# Reshaping a minibinder against a Halogeometricum cupin

The target was a cupin from Halogeometricum.

Target sequence: MSHTKANYRDGDEKADGMYFLREELAAEKLGLTVVEADPDWTGMEHDHADEDHEEVYYLVEGAATLHVDDESVDLEPGDAVRVSPDASRKLENGSEESRLVVAGAP

Starting binder sequence: GKKRASFELGGLRFTAETDDAEEFERAFDKFVKELDKKIKSPKLRAKLRKQALNYKLQFLYLINNQ

In silico complex, binder last:
């Protein structure tokens, strides 16, 4: 097959509000994650230094803050933030529901 | 490669740097035991355990390269 289609709403939630599409799409070089963040949802602080894995965080709806190393980046719908592999990142939602897409490669 | 992550719950900090899910789960179980010893309120303990489980799943996914 030359393509694979999946809807994240049909998949299993792997962690609170997190839906990982890489496996469902059988993607070999890209990761794609949907985050449906309830009020006060937070991700853990982490990095990808050993994987040389860059990520882009894209806010679809709501409002959230992405903490990158010592800086905080407030997001509005339509904002995108590239995070280099060695930077520590932590996603933090606010008082309203938000939806984000996180893409990563390789 | 090894995955690095951290979080703080109930005033206790957990840090991990590993690519071995069994090593991580052993360290995580110790953390939860310490959290249970520190937090006596059943309501707060249940809330923190739920968040800890969420972080556990996030880290395991990171290790398994899902």
């Amino acid at each position: 097959m030359s393509h694979t289609k999946a809807n994240y709403r049909d998949g299993d939630e792997k962690a609170d509000g997190m839906y990982f599409l890489r496996e469902e799409l059988a993607a070999e070089k890209l990761g794609l994650t949907v985050v449906e963040a309830d009020p006060d949802w937070t991700g853990m602080e982490h990095d990808h230094a050993d994987e040389d894995h860059e990520e882009v965080y894209y806010l679809v709806e709501g409002a959230a803050t992405l903490h990158v190393d010592d800086e905080s980046v407030d997001l509005e719908p339509g904002d995108a933030v590239r995070v280099s592999p060695d930077a520590s990142r932590k996603l933090e939602n606010g008082s309203e529901e938000s939806r984000l897409v996180v893409a990563g490669a390789p | 490669g090894k995955k690095r992550a951290s979080f703080e719950l109930g005033g206790l900090r957990f840090t991990a740097e590993t690519d071995d899910a069994e090593e991580f789960e052993r360290a995580f179980d110790k953390f939860v035991k310490e959290l249970d010893k520190k937090i006596k309120s059943p309501k707060l303990r249940a809330k923190l355990r739920k968040q800890a489980l969420n972080y556990k799943l996030q880290f395991l996914y990171l290790i398994n390269n899902q």

Every structure and outcome described here was predicted by computation, and none was measured.

## Trial 1: K2L+K3R

The starting design was our first incumbent, and K2L+K3R left its computed binding about the same. In the binder's opening loop, Lys2 had only grazed the target's Asp50 and Glu51, whereas Leu2 rested against Asp50 and made a backbone hydrogen bond to it. On the first strand, Arg3 kept the salt bridge that Lys3 had made to target Glu51, so either positive side chain seemed to suit this acidic loop.

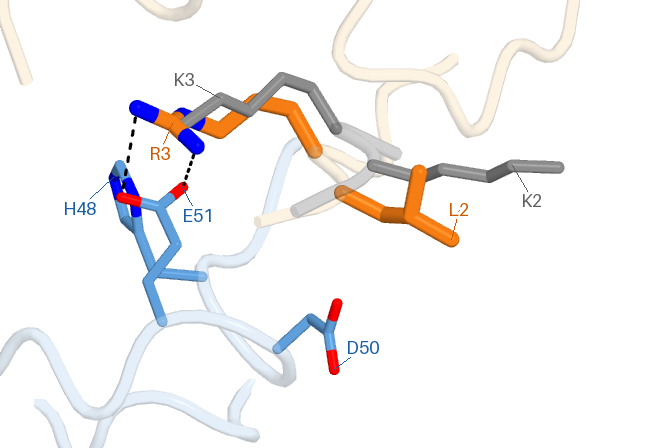
K2L+K3R is shown near target His48, Asp50 and Glu51, with old side chains in gray, new ones in orange and target residues in blue. Here and below, any dashes link polar atoms that lie close in one sampled model; the text goes by what most predictions agree on, which may be fewer bonds.

## Trial 2: K2G+R4Y

With K2G+R4Y, computed binding held level. The binder's Arg4, on the first strand, had formed salt bridges with target Asp47 and Asp50 and a backbone hydrogen bond with Asp47. Tyr4 instead lay along target Glu45, His46 and Asp47, hydrogen bonding to Glu45, while Gly2 hardly reached the target. Binder Lys3 switched its salt bridge from Glu51 to Asp50, and Arg13 lost its bridge to Glu45. Aromatic packing may have roughly repaid the lost charge pairs.

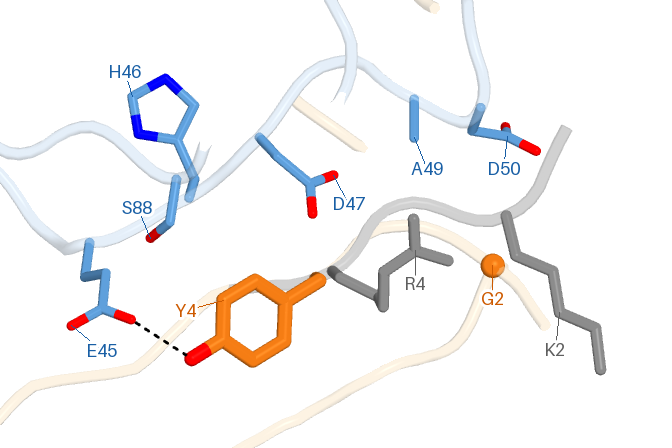
K2G+R4Y is shown with target Glu45, His46, Asp47 and Asp50.

## Trial 3: A5H+Y61I

A5H+Y61I was expected to give a weaker binder than the incumbent. Ala5, on the binder's first strand, had nestled against target Met44 and His46, and Tyr61, on its second helix, against target Phe20. The variant could not be placed reliably, so we have no new contacts to read. Histidine may have crowded a small space, or isoleucine may have been a poor substitute for an aromatic ring.

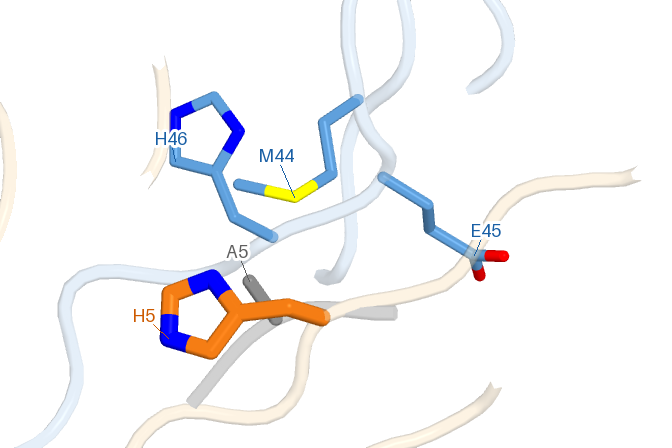
A5H is shown beside target Met44, Glu45 and His46.

## Trial 4: G1T+L62G

G1T+L62G made little difference to computed binding. The binder's Leu62, on the second helix, had covered target Met44 and His46, while Gly62 merely brushed Phe20. At the binder's tip, Thr1 settled against target Asp50 and Glu51, which glycine had only skimmed. Binder Phe7 also reached Met44, and Gln58 gained a hydrogen bond to the target backbone at Thr42. These gains may have offset the missing leucine.

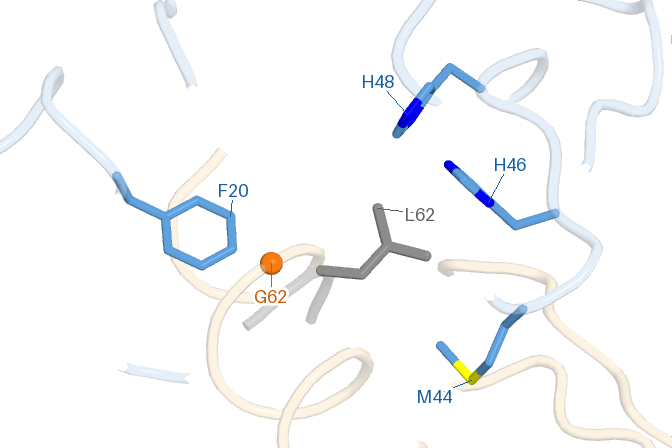
L62G is shown among target Phe20, Met44, His46 and His48.

## Trial 5: Y55E+F59W

Y55E+F59W sent computed binding down. Tyr55 and Phe59, on the binder's second helix, had both leaned on target Met44, with Tyr55 also covering Gly43. No trustworthy arrangement of the new complex emerged. A charge beside a greasy methionine could be costly, and so could the bulk of tryptophan, but this trial did not separate the two.

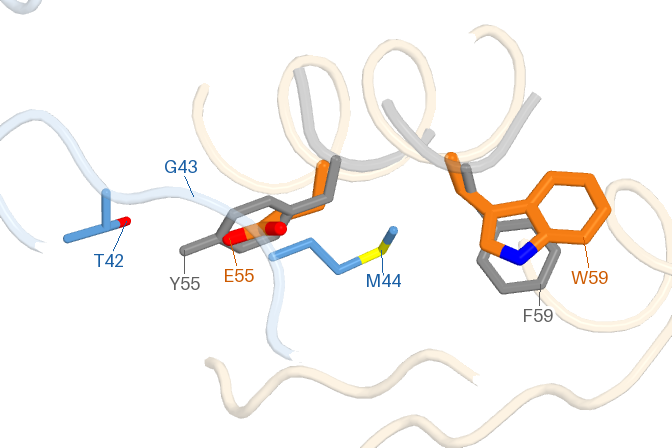
Y55E+F59W is shown with target Thr42, Gly43 and Met44.

## Trial 6: Q51N+Q66Y

The Q51N+Q66Y variant was expected to bind about as well as the incumbent. Shortening Gln51 on the binder's second helix removed a faint touch on target Thr42. At the binder's tail, Gln66 had lacked a steady partner, whereas Tyr66 lay against target His48, Glu51 and His53. So a larger contact surface did not automatically bring a predicted gain.

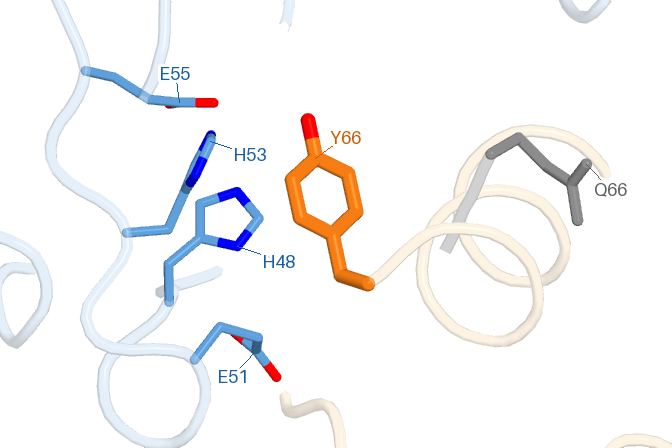
Q66Y is shown near target His48, Glu51 and His53, with the old binder laid onto the new pose.

## Trial 7: K2L

K2L on its own left computed binding essentially unchanged. As in the first trial, binder Leu2 replaced lysine's glancing contacts with a backbone hydrogen bond to target Asp50. That aspartate lost its salt bridge with binder Arg4, but was also relieved of the nearby negative charge of binder Glu17. The effects plausibly cancelled.

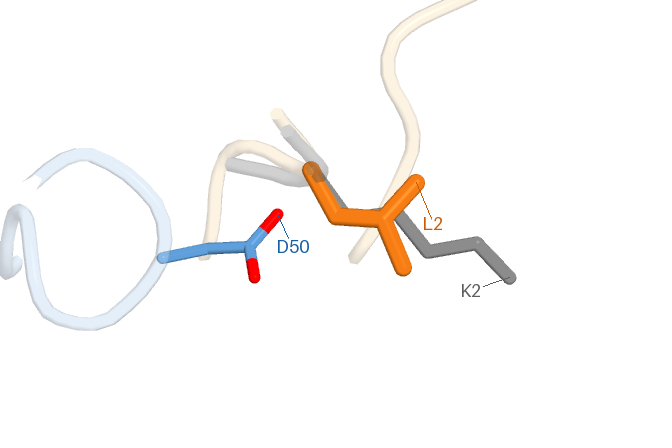
K2L is shown next to target Asp50.

## Trial 8: S6A+Y55F

After S6A+Y55F, computed binding stayed about where it was. On the binder's first strand, Ala6 kept serine's backbone hydrogen bond with target Glu45 and added some packing there. A bond between two backbones needs no particular side chain. Binder Phe55 covered target Gly43 and Met44 just as tyrosine had, which suggested that neither of the removed hydroxyl groups mattered much.

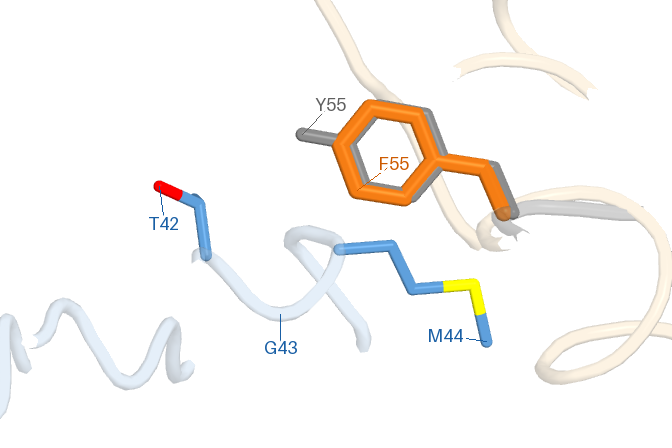
Y55F is shown beside target Thr42, Gly43 and Met44.

## Trial 9: Y55L

The single change Y55L was expected to make a weaker binder. The binder's Tyr55 had spread its ring over target Gly43 and Met44, and with leucine there the prediction did not settle on a dependable binding position. A flat ring can lie close over glycine, which has no side chain. Perhaps, in the starting design, branched leucine could not reproduce that fit.

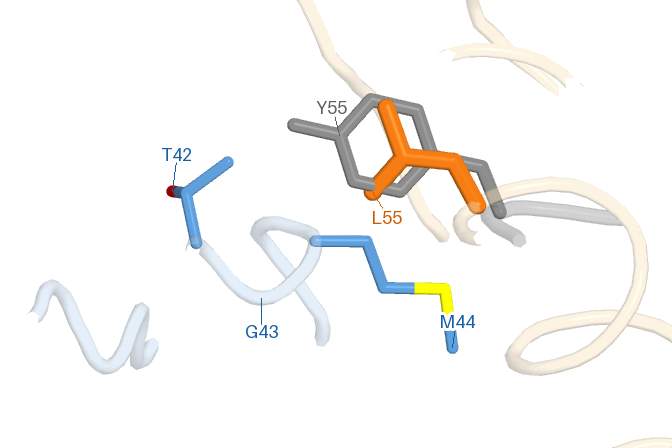
Y55L is shown with target Thr42, Gly43 and Met44.

## Trial 10: R4W+S6A

With R4W+S6A, computed binding went up. Binder position 4 gave up arginine's salt bridges to target Asp47 and Asp50, and tryptophan laid its broad ring against Glu45, His46 and Ser88. Binder Lys3 picked up a salt bridge to Asp50, and Ala6 preserved the backbone bond with Glu45.

Why might an acidic patch welcome the loss of arginine? It also offers surface for a large ring, and lysine may have covered the need for charge. S6A had been part of a neutral pair earlier, which pointed toward tryptophan, but R4W was never tested alone. Both changes entered the new incumbent.

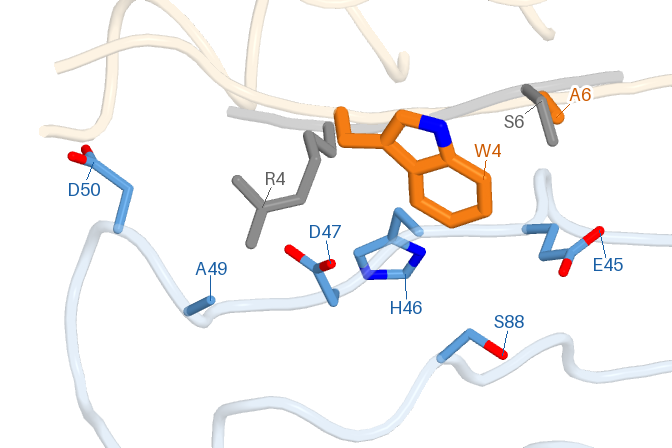
R4W+S6A is shown among target Glu45, His46, Asp47, Asp50 and Ser88.

## Trial 11: A5Q+F59V

A5Q+F59V drove computed binding sharply down. The binder's Ala5 and Phe59 had both touched target Met44, one from the strand and one from the helix, and the variant had no reliable placement. Glutamine may have been too long, or valine too short. Each position had now figured in two losses, though always alongside another change.

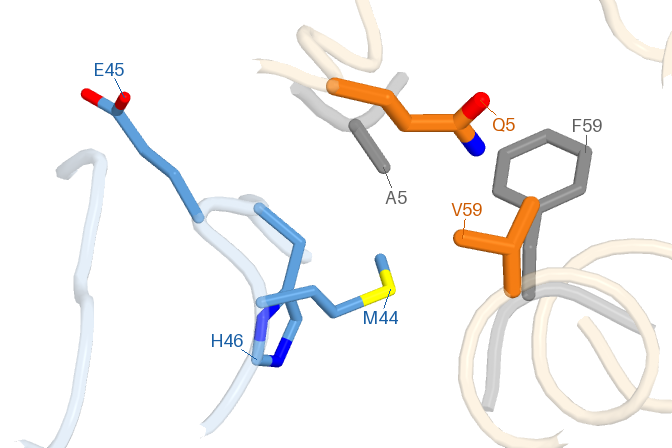
A5Q+F59V is shown around target Met44, Glu45 and His46.

## Trial 12: A16F+Y55L

A16F+Y55L was expected to produce a stronger binder. Position 16, on the binder's second strand, had no lasting contact with the target as either alanine or phenylalanine. Leu55 took over tyrosine's place on target Gly43 and Met44. Elsewhere, binder Ala6 gained packing against Glu45, Phe7 reached Met44, and Gln58 hydrogen bonded to the backbone of target Thr42.

Recall that Y55L alone had lowered computed binding. Here it had Phe16, Trp4 and Ala6 for company, so its effect appeared to depend on its surroundings. One possibility is that Phe16 adjusted the packing within the binder. The pair was carried forward in the incumbent.

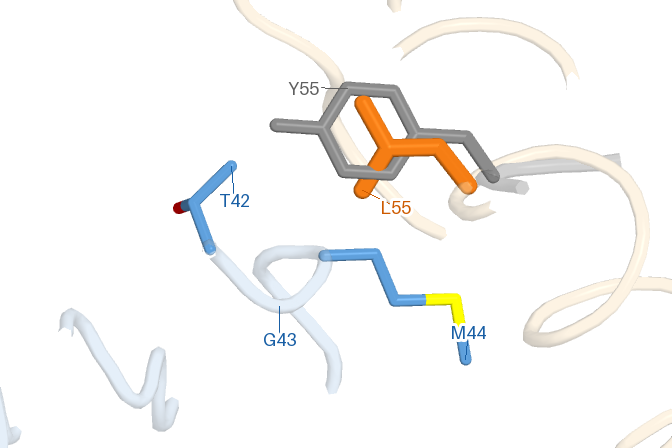
Y55L is shown against target Thr42, Gly43 and Met44.

## Trial 13: L57W+Q66K

Under L57W+Q66K, computed binding fell steeply. On the binder's second helix, Trp57 sat against target Ala15 as leucine had, and Lys66 at the tail, like glutamine before it, only skirted the target. Binder Ala6 lost its packing against Glu45, and Gln58 its packing against Gly43. These modest differences did not explain so large a drop, although a bulky tryptophan might have strained the fit.

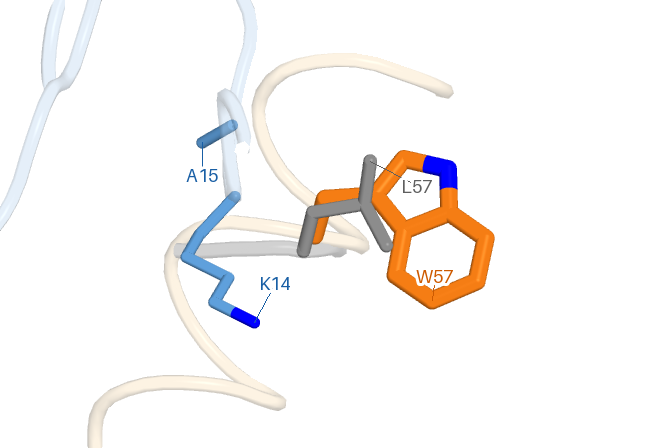
L57W is shown beside target Lys14 and Ala15.

## Trial 14: F14I

F14I raised computed binding. Neither Phe14 nor Ile14, on the binder's second strand, made steady contact with the target, and the only contact difference was that binder Ala5 no longer rested on target Met44. The gain belonged to this one change, yet the contacts did not account for it. Isoleucine generally suits strands and may have helped the binder's own fold. This design became the incumbent.

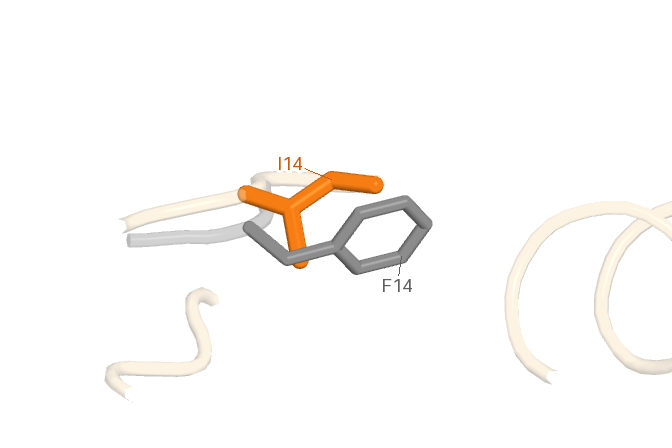
F14I is shown with no target residue close enough to be drawn.

## Trial 15: A6L+K47A

A6L+K47A was expected to leave a weaker binder. Binder Leu6 kept alanine's backbone bond and packing with target Glu45, while Ala47, on the second helix, gave up lysine's faint contact with target Asp40. Binder Arg13 lost its salt bridge to Glu45, although Glu8 gained one to target Lys90 and Ala5 returned to Met44. The larger leucine may have disturbed Arg13, but K47A could also have contributed.

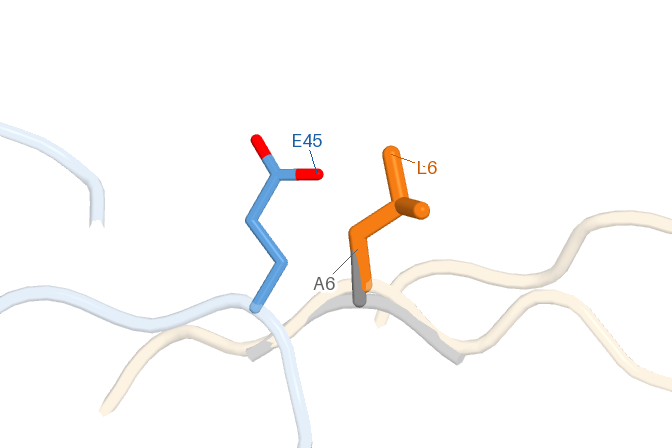
A6L is shown next to target Glu45.

## Trial 16: N54M+L57V

N54M+L57V brought no clear shift in computed binding. On the binder's second helix, Asn54 had touched target Asp16 and hydrogen bonded to its backbone, whereas Met54 lay against Gly17 and Trp41. Binder Val57 kept leucine's contact with target Ala15 and added Lys14 and Phe20. Farther away, binder Trp4 gained a hydrogen bond to Asp47 while Gly1 lost one to Asp50. It looked like an even trade, and the incumbent stayed.

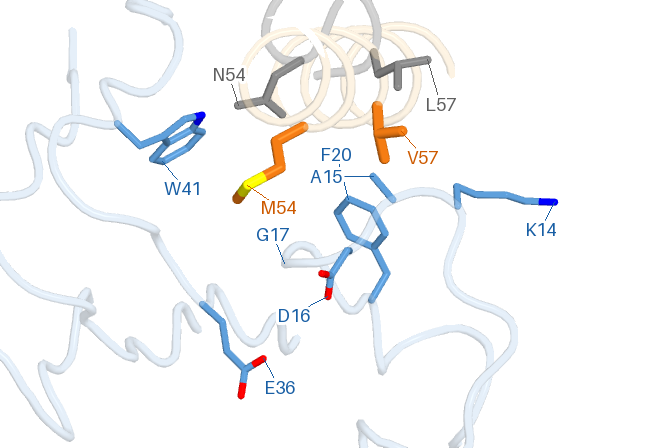
N54M+L57V is shown among target Lys14, Ala15, Asp16, Gly17, Phe20 and Trp41.

## R4W+S6A+F14I+A16F+Y55L

The best design overall came from trial 14 and carried R4W+S6A+F14I+A16F+Y55L. It was expected to be a far stronger binder than the starting design, and its interface was predicted with confidence.

Final binder sequence: GKKWAAFELGGLRITFETDDAEEFERAFDKFVKELDKKIKSPKLRAKLRKQALNLKLQFLYLINNQ

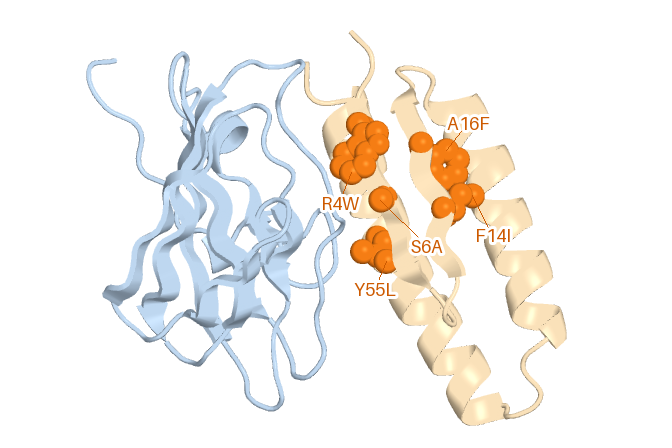
The whole final complex is shown with the target in pale blue, the binder in pale orange and side chains that differ from the start as orange spheres.

So what did this target want? Along its stretch from Glu45 to Glu51, the predictions favored a binder strand with a positive side chain at position 3, tryptophan at 4, and a small residue at 6 whose backbone paired with Glu45. Binder Arg13 supplied a salt bridge to that same glutamate.

Around target Met44, they favored a hydrophobic cluster of binder Phe7, Leu55, Phe59 and Leu62, with Gln58 hydrogen bonding to the methionine's backbone, although Leu62 was dispensable in one pairing. Binder Asn54, Leu57 and Tyr61 extended the interface over target Lys14, Ala15, Asp16 and Phe20. Away from the interface, the predictions favored Ile14, and Leu55 succeeded only in a design that also held Phe16, Trp4 and Ala6.

The predictions argued against larger residues at binder positions 5 and 6, a negative charge at 55, tryptophan at 57, and replacing Phe59 or Tyr61, though each warning came from paired changes. Extra contacts at the binder's ends earned little, and the favored design combined a close fit around target Met44 and Glu45 with changes within the binder itself.